# Reading a nanobody interface, side chain by side chain

The target is a DUF4296 domain-containing protein from Capnocytophaga, or possibly one domain of it. The site is a largely helical surface that mixes hydrophobic and polar side chains.

Target sequence: MKKIIYIFALLLTVTACKKNIVPKPDKFLDEKQMENLLYDLAVLESMKVSQAQKLDSLQFNPQQFIYKKYAIDSLSLAQNMVYYASFPKEYDTIVKKVEKRIQLQRDSLIKAMNPSNNELKTETQPKEELKEELIK

Starting nanobody (VHH): QVKLEESGGGLVQAGGSLRLSCAASGRTSSIKNSGWFRQTPGKERELVAAIILATGITHYADSVKGRFTISRDNAKSTVYLQMNSLKPEDTAVYYCAAKLYTAPRLYWGPGTQVTVSS

Structure prediction before any mutation:
């Protein structure tokens, strides 16, 4: 019993030391840049699922778009992913910010497409106000 | 000043697929959001799917998640609804709708009938 406890305590100290093994990448993305990159990836992944054939016809490459926008390559992106994976609490915070940002946009979409939020007050107003459809 | 016109409706057997199209004309660059609604007689119209045209972020009604896919082709000012694994309860008139950046209302197409036979 006590020997198992000492083994677990030793294992915990070894894992804490390994925290220093993952250095910052040379082309480091800070937390905000990482958030923006992950947001863009999530949006582009949605496009791939819904519009794969159209993206191919436009010869659009989502990975090349990301690399150009963030001035990184596939190696630099992978190094940043490994770096942030070694800080799982901080990484989870970034992922939750991305999820919240997308959810806020989805909530705004739902509200905007609700007919009751978009109805003109024509049901209780004179018919001449319907002439506002003649937008100049 | 946006005009919407649906196409692709029709009769299909349960388990089948249909693809609806909504072509927009006029001041199409002013469209922020697009969506598909459906309506059965005696019921209010129901939002089926919606999309933010600039980002591609979507929303689906729970009843169609995993079966229907909304998409867009901004170059053609066209929005699509791919309907798979159709059920008789999907039978309705389907309406395309658009929300502009500046207008306080939805623009509607005339609708297209979708009928799913068992």
């Amino acid at each position: 019993m006590k020997k198992i406890i000492y083994i677990f305590a030793l294992l915990l100290t070894v894992t804490a030391c390994k925290k220093n093994i993952v250095p910052k990448p040379d082309k480091f993305l800070d937390e905000k840049q990482m958030e923006n990159l992950l947001y863009d990836l999530a949006v582009l992944e949605s496009m791939k699922v819904s519009q794969a054939q159209k993206l191919d016809s436009l010869q659009f490459n989502p990975q090349q778009f990301i690399y150009k926008k963030y001035a990184i390559d596939s190696l630099s992106l992978a190094q940043n992913m490994v770096y942030y994976a070694s800080f799982p609490k901080e990484y989870d915070t970034i992922v939750k910010k991305v999820e919240k940002r997308i959810q806020l946009q989805r909530d705004s979409l739902i509200k905007a497409m609700n007919p009751s939020n978009n109805e003109l007050k024509t049901e209780t107003q004179p018919k001449e106000e319907l002439k506002e459809e003649l937008i100049k | 000043q946006v005009k919407l016109e649906e196409s692709g409706g029709g009769l299909v057997q349960a388990g089948g697929s249909l693809r609806l199209s909504c072509a927009a004309s006029g001041r199409t660059s002013s469209i922020k959001n697009s969506g598909w609604f459906r309506q059965t007689p005696g019921k209010e119209r129901e939002l089926v799917a919606a999309i933010i045209l600039a980002t591609g972020i979507t929303h689906y009604a729970d009843s169609v998640k995993g079966r229907f896919t909304i998409s867009r082709d901004n170059a053609k000012s066209t929005v699509y609804l791919q309907m798979n694994s159709l059920k008789p309860e999907d039978t309705a008139v389907y309406y395309c709708a658009a929300k502009l950046y500046t207008a306080p209302r939805l623009y509607w197409g005339p609708g297209t009938q979708v009928t799913v036979s068992s």

Numbering runs sequentially along each chain, with no antibody scheme. Every structure and effect here comes from computer modelling, and none is measured. Each design is built on, and compared with, the best so far, called the working design. Mutations are always in the binder.

## CDR3 and the patch around target M113

Design 1 is P104→F + L106→Y. P104 grazes target N118 and E119, while L106 packs against target M113, P115 and N118. Would the pair be expected to raise or lower binding?

Prediction: Lower it, most likely by a lot. No reliable bound pose emerges. Two aromatic rings may crowd this patch, or the loop may need proline's rigidity.

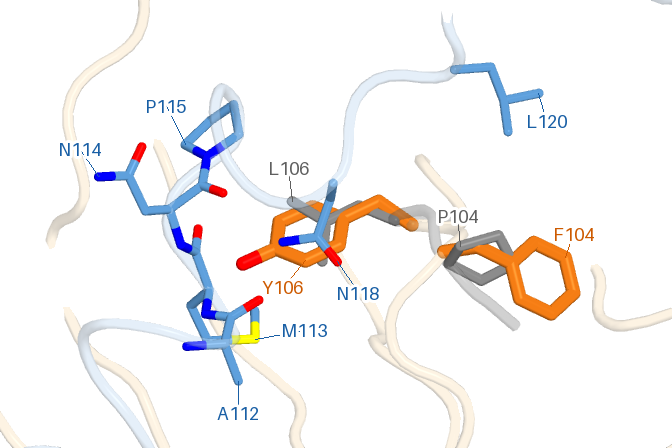
P104→F + L106→Y overlaid on the earlier pose near target M113, P115 and N118, with old side chains gray, new ones orange and target residues blue. Dashes in these pictures mark polar contacts in a single prediction; the description keeps to bonds found in a majority of the models.

Design 2 is L100→R + L106→N. L100 has no steady target contact, and L106 lies against target M113, P115 and N118. Would you expect this to help the binder engage?

Prediction: Yes, it should help, and this becomes the working design. N106 hydrogen-bonds to the target's M113 backbone, while R100 makes no lasting contact. The pose shifts, bringing binder T55 against target V43 and M47. An amide plausibly suits exposed backbone, but neither mutation can take the credit alone.

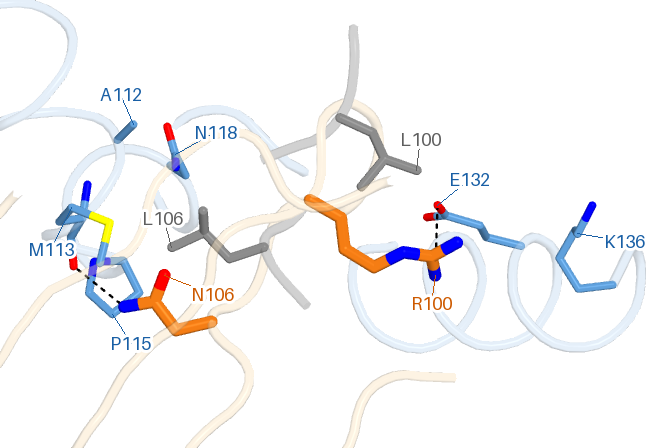
L100→R + L106→N, with target M113, P115 and N118.

Design 3 is T102→N + R105→Y. Neither original residue touches the target consistently. Should this pair be avoided?

Prediction: Yes, modelled binding drops steeply, leaving no dependable pose. The contacts don't explain why.

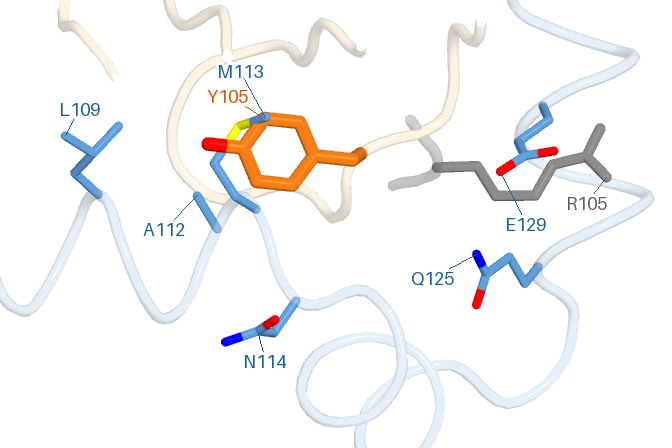
R105→Y overlaid on the earlier pose, near target L109, A112 and M113.

## CDR2 and CDR3 along the target's L109 helix

Design 4 is I52→A. In CDR2, I52 packs against target Q105 and L109. Does trimming it make a weaker binder?

Prediction: No, a stronger one is expected, and it becomes the working design. A52 still touches target L109. Binder I51 now packs on target S50 and Q51, and binder L53 forms a backbone hydrogen bond to that Q51, though some bonds to target M47 disappear. The smaller side chain probably lets CDR2 settle more snugly.

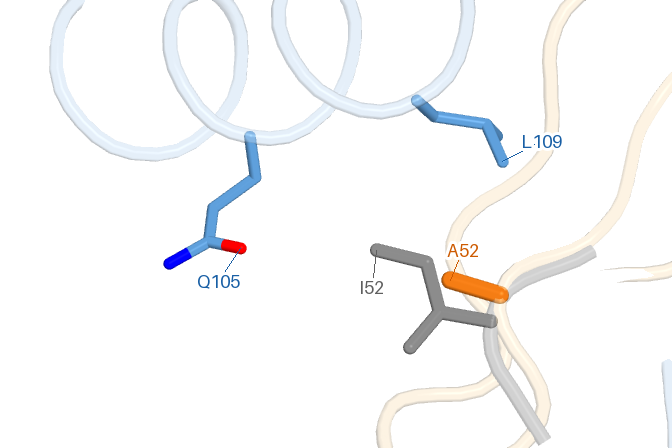
I52→A, with target Q105 and L109.

Design 5 is R105→Y alone. This CDR3 arginine now just brushes target N118. Is the variant a tighter or a looser binder?

Prediction: Far looser in the model, with no convincing pose. The same mutation could therefore account for design 3. So faint a contact doesn't explain the loss; perhaps arginine supports the loop's shape.

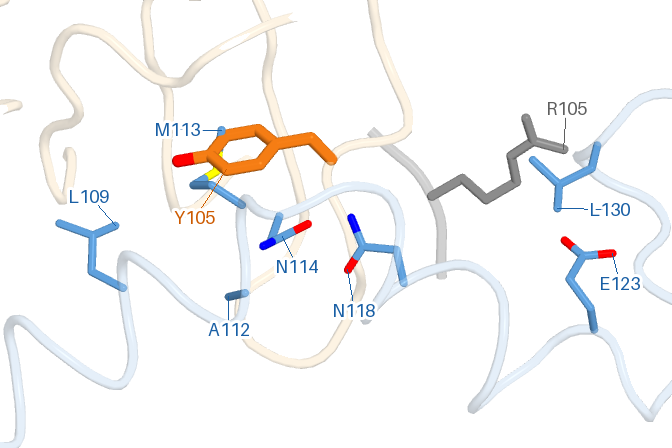
R105→Y overlaid on the earlier pose, near target M113, N114 and N118.

Design 6 is N106→L. N106 hydrogen-bonds to target N118 and the M113 backbone. Would restoring leucine raise or lower binding?

Prediction: Neither; binding likely stays about the same, and the working design keeps N106. The pose shifts, and leucine packs against target M113, P115 and N118. Packing apparently compensates for the lost hydrogen bonds, which cautions against crediting asparagine alone for design 2.

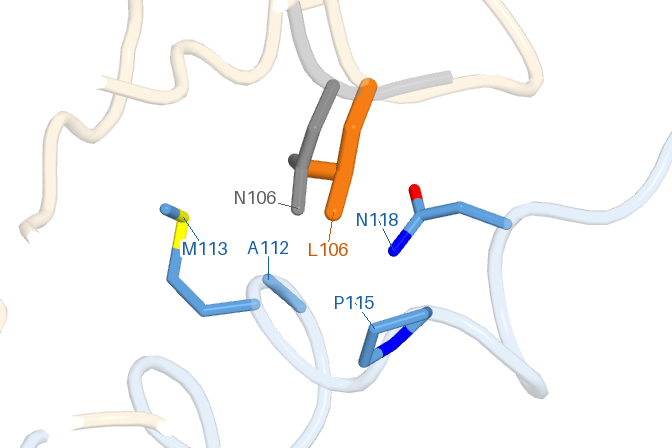
N106→L, with target M113, P115 and N118.

## The CDR2 loop against target V43 to Q51

Design 7 is A54→M + T55→M. A54 barely reaches target M47, and T55 rests on target V43. Would you expect two methionines to help engagement?

Prediction: No, they should hinder it badly. M54 makes a backbone hydrogen bond to target Q51, and M55 touches target V43 and Q105. But the pose moves, and binder I51 and A52 lose their packing. The added length may push the loop out of its seat.

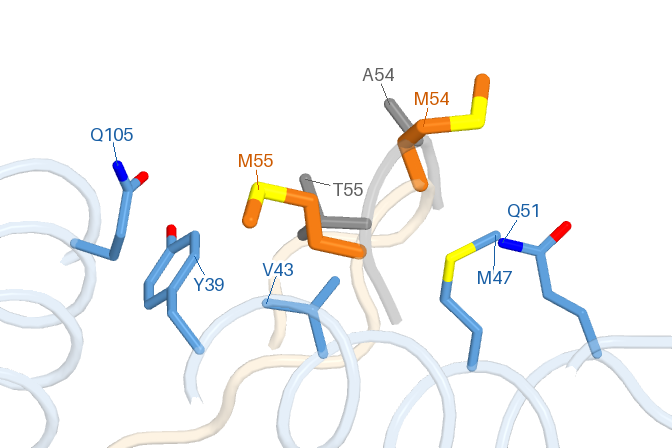
A54→M + T55→M, with target V43, M47, Q51 and Q105.

Design 8 is L53→Y + G56→L. Both original residues make backbone hydrogen bonds, L53 to target Q51 and G56 to target S50. Should this pair be avoided?

Prediction: Yes, computed binding falls sharply. In a shifted pose, L56 packs on target M47, Y53 has no steady partner, and both hydrogen bonds are gone. Glycine may permit a close backbone approach that leucine blocks, though tyrosine could share the blame.

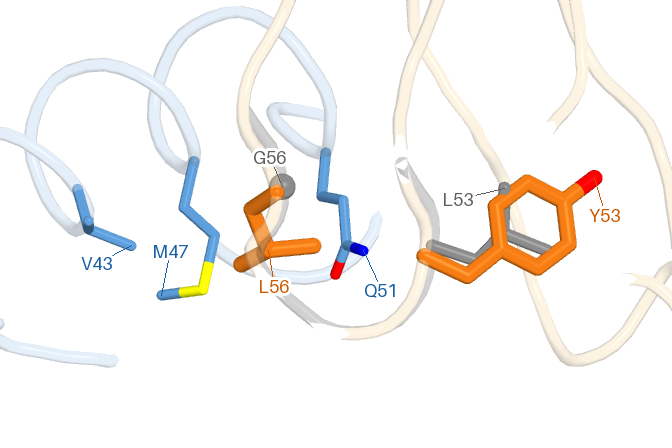
L53→Y + G56→L near target V43, M47 and Q51, with the old binder overlaid on the new pose.

Design 9 is I57→E + Y101→F. I57 packs against target Q105, while Y101 in CDR3 has no regular contact. Does this make a weaker binder?

Prediction: Yes, much weaker by the model, which finds no trustworthy pose. Putting a charge at a packing position is probably costly, but the loss of tyrosine's hydroxyl may also matter.

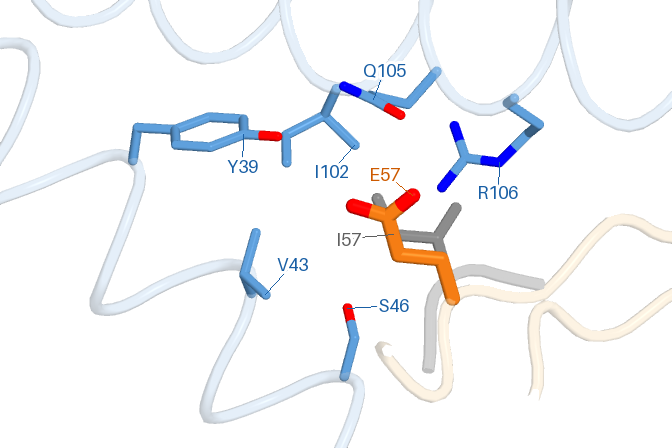
I57→E overlaid on the earlier pose, near target V43, I102, Q105 and R106.

Design 10 is I57→V, removing one carbon from the side chain that meets target Q105. Is this variant tighter or looser?

Prediction: Much looser, as modelled, again without a credible pose. Since neither valine nor the glutamate design holds up, this spot may need isoleucine's particular reach as well as its hydrophobicity.

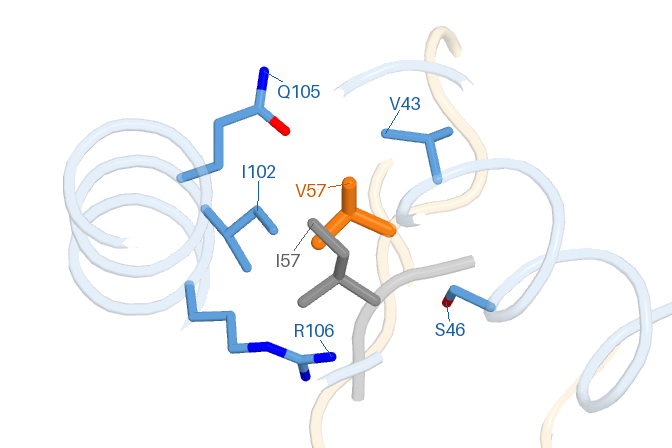
I57→V, with target V43, I102, Q105 and R106.

Design 11 is L53→G. L53 contacts target Q51 through a backbone hydrogen bond. Would removing its side chain raise or lower binding?

Prediction: Lower it, most likely. The bond survives and others form, but binder I51 and R72 stop packing on target Q51, and binder A75 loses its bond to target Q53. Glycine may leave the loop too flexible to hold its neighbors in place.

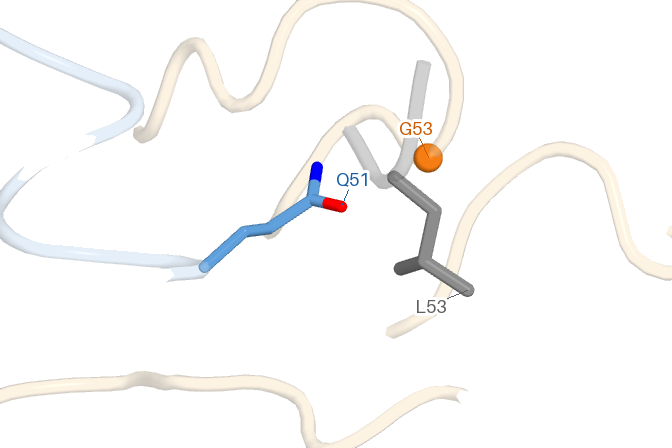
L53→G, with target Q51.

## CDR2 and its neighbors across both target helices

Design 12 is G35→F + I51→H. G35, in CDR1, skims target M113, and I51 packs on target S50 and Q51. Would you expect this to help engagement?

Prediction: No, it should hinder it greatly. F35 packs on target L109 and M113, and H51 hydrogen-bonds to target S50 while still touching Q51. Yet the pose shifts, and binder N33, R72 and A75 lose contacts. The new rings may displace more than they contribute.

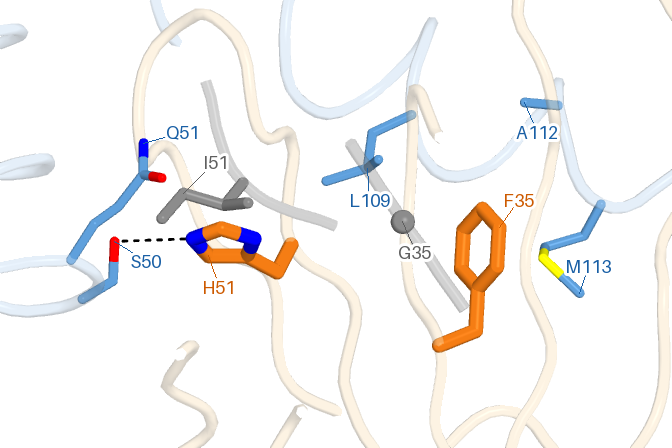
G35→F + I51→H, with target S50, Q51, L109 and M113.

Design 13 is A52→V + R105→Y. A52 sits against target L109, and R105 lightly touches target N118. Should this combination be avoided?

Prediction: Yes, expected binding collapses, and no reliable pose remains. R105→Y does that by itself, so this says little about valine.

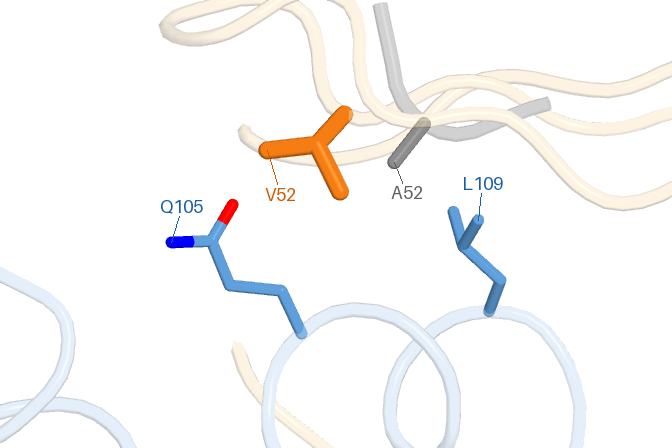
A52→V, with target Q105 and L109.

Design 14 is L53→M + G56→P, replacing the residues whose backbones bond to target Q51 and S50. Does this make a weaker binder?

Prediction: Yes, predicted binding is weaker. P56 packs on target V43 and M47, but both hydrogen bonds vanish, and the shifted pose costs binder I51 and A52 their packing. As in design 8, a side chain at 56 may disturb the backbone fit, although position 53 changes too.

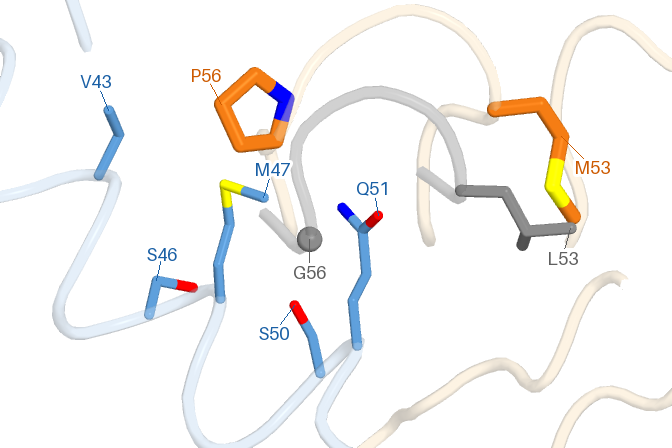
L53→M + G56→P, with target V43, M47, S50 and Q51.

Design 15 is A52→I + N106→L. A52 touches target L109, and N106 bonds to target M113 and N118. Is the variant with both starting residues restored tighter or looser?

Prediction: Far looser, by computation. I52 regains target Q105 and L106 packs on target M113 and P115, but the pose shifts and binder I51 leaves target S50 and Q51. Because N106→L alone is about neutral, bulk at 52 is the likelier cause, in line with design 4.

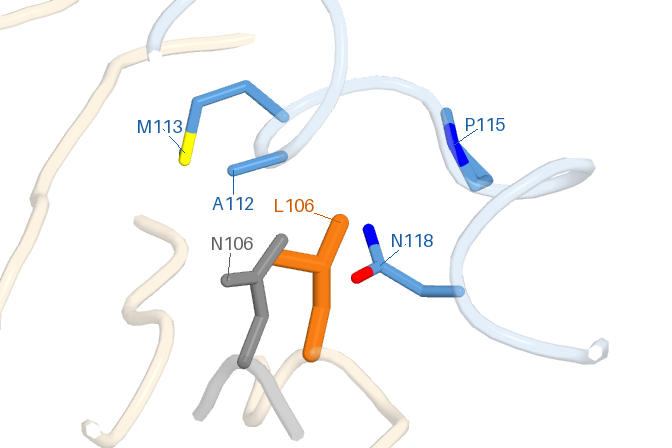
N106→L, with target M113, P115 and N118.

Design 16 is A50→W + I51→V. A50 packs on target L109, and I51 on target S50 and Q51. Would this raise or lower binding?

Prediction: Lower it, most likely by a wide margin, with no dependable pose. Tryptophan probably overfills the space beside target L109, though the shorter valine may contribute.

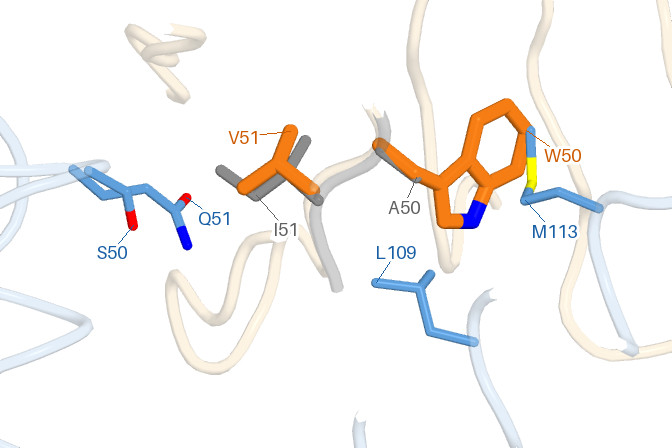
A50→W + I51→V overlaid on the earlier pose, near target S50, Q51 and L109.

## What this target wants

The best overall is design 4, carrying I52→A + L100→R + L106→N. It has a confidently modelled interface and is predicted to bind far better than the start.

Final sequence: QVKLEESGGGLVQAGGSLRLSCAASGRTSSIKNSGWFRQTPGKERELVAAIALATGITHYADSVKGRFTISRDNAKSTVYLQMNSLKPEDTAVYYCAAKRYTAPRNYWGPGTQVTVSS

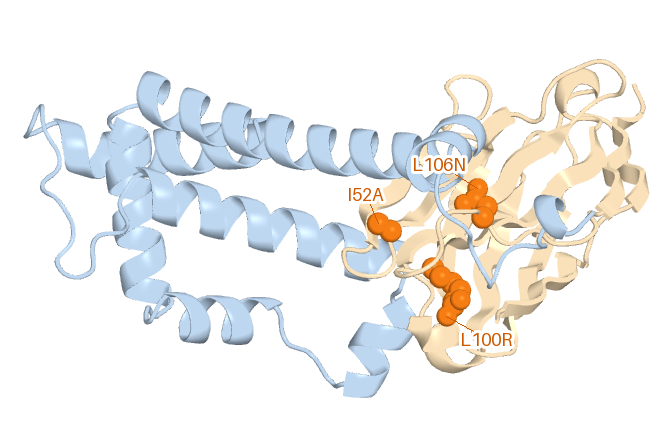
The final complex, with the target pale blue, the binder pale orange and side chains that differ from the start as orange spheres.

The predictions favor a compact CDR2. On the binder, that means alanines at 50 and 52 against target L109, isoleucine at 51 against target S50 and Q51, and isoleucine at 57 against target Q105. Keeping binder L53 and G56 preserves backbone hydrogen bonds to target Q51 and S50, and framework residues 71 to 75 extend that contact to target K54.

Binder N33, F37 and W108 cover the hydrophobic patch formed by target L109, M113 and P115. Beside it, binder position 106 accepts either asparagine's hydrogen bonds or leucine's packing.

The predictions argue against tyrosine at binder 105, valine at 57, glycine at 53 and a return to isoleucine at 52. Paired mutations also warn, less specifically, against bulk at binder 35, 50 and 54 to 56, or charge at 57. On this surface, a new contact seems rarely to be worth unseating CDR2.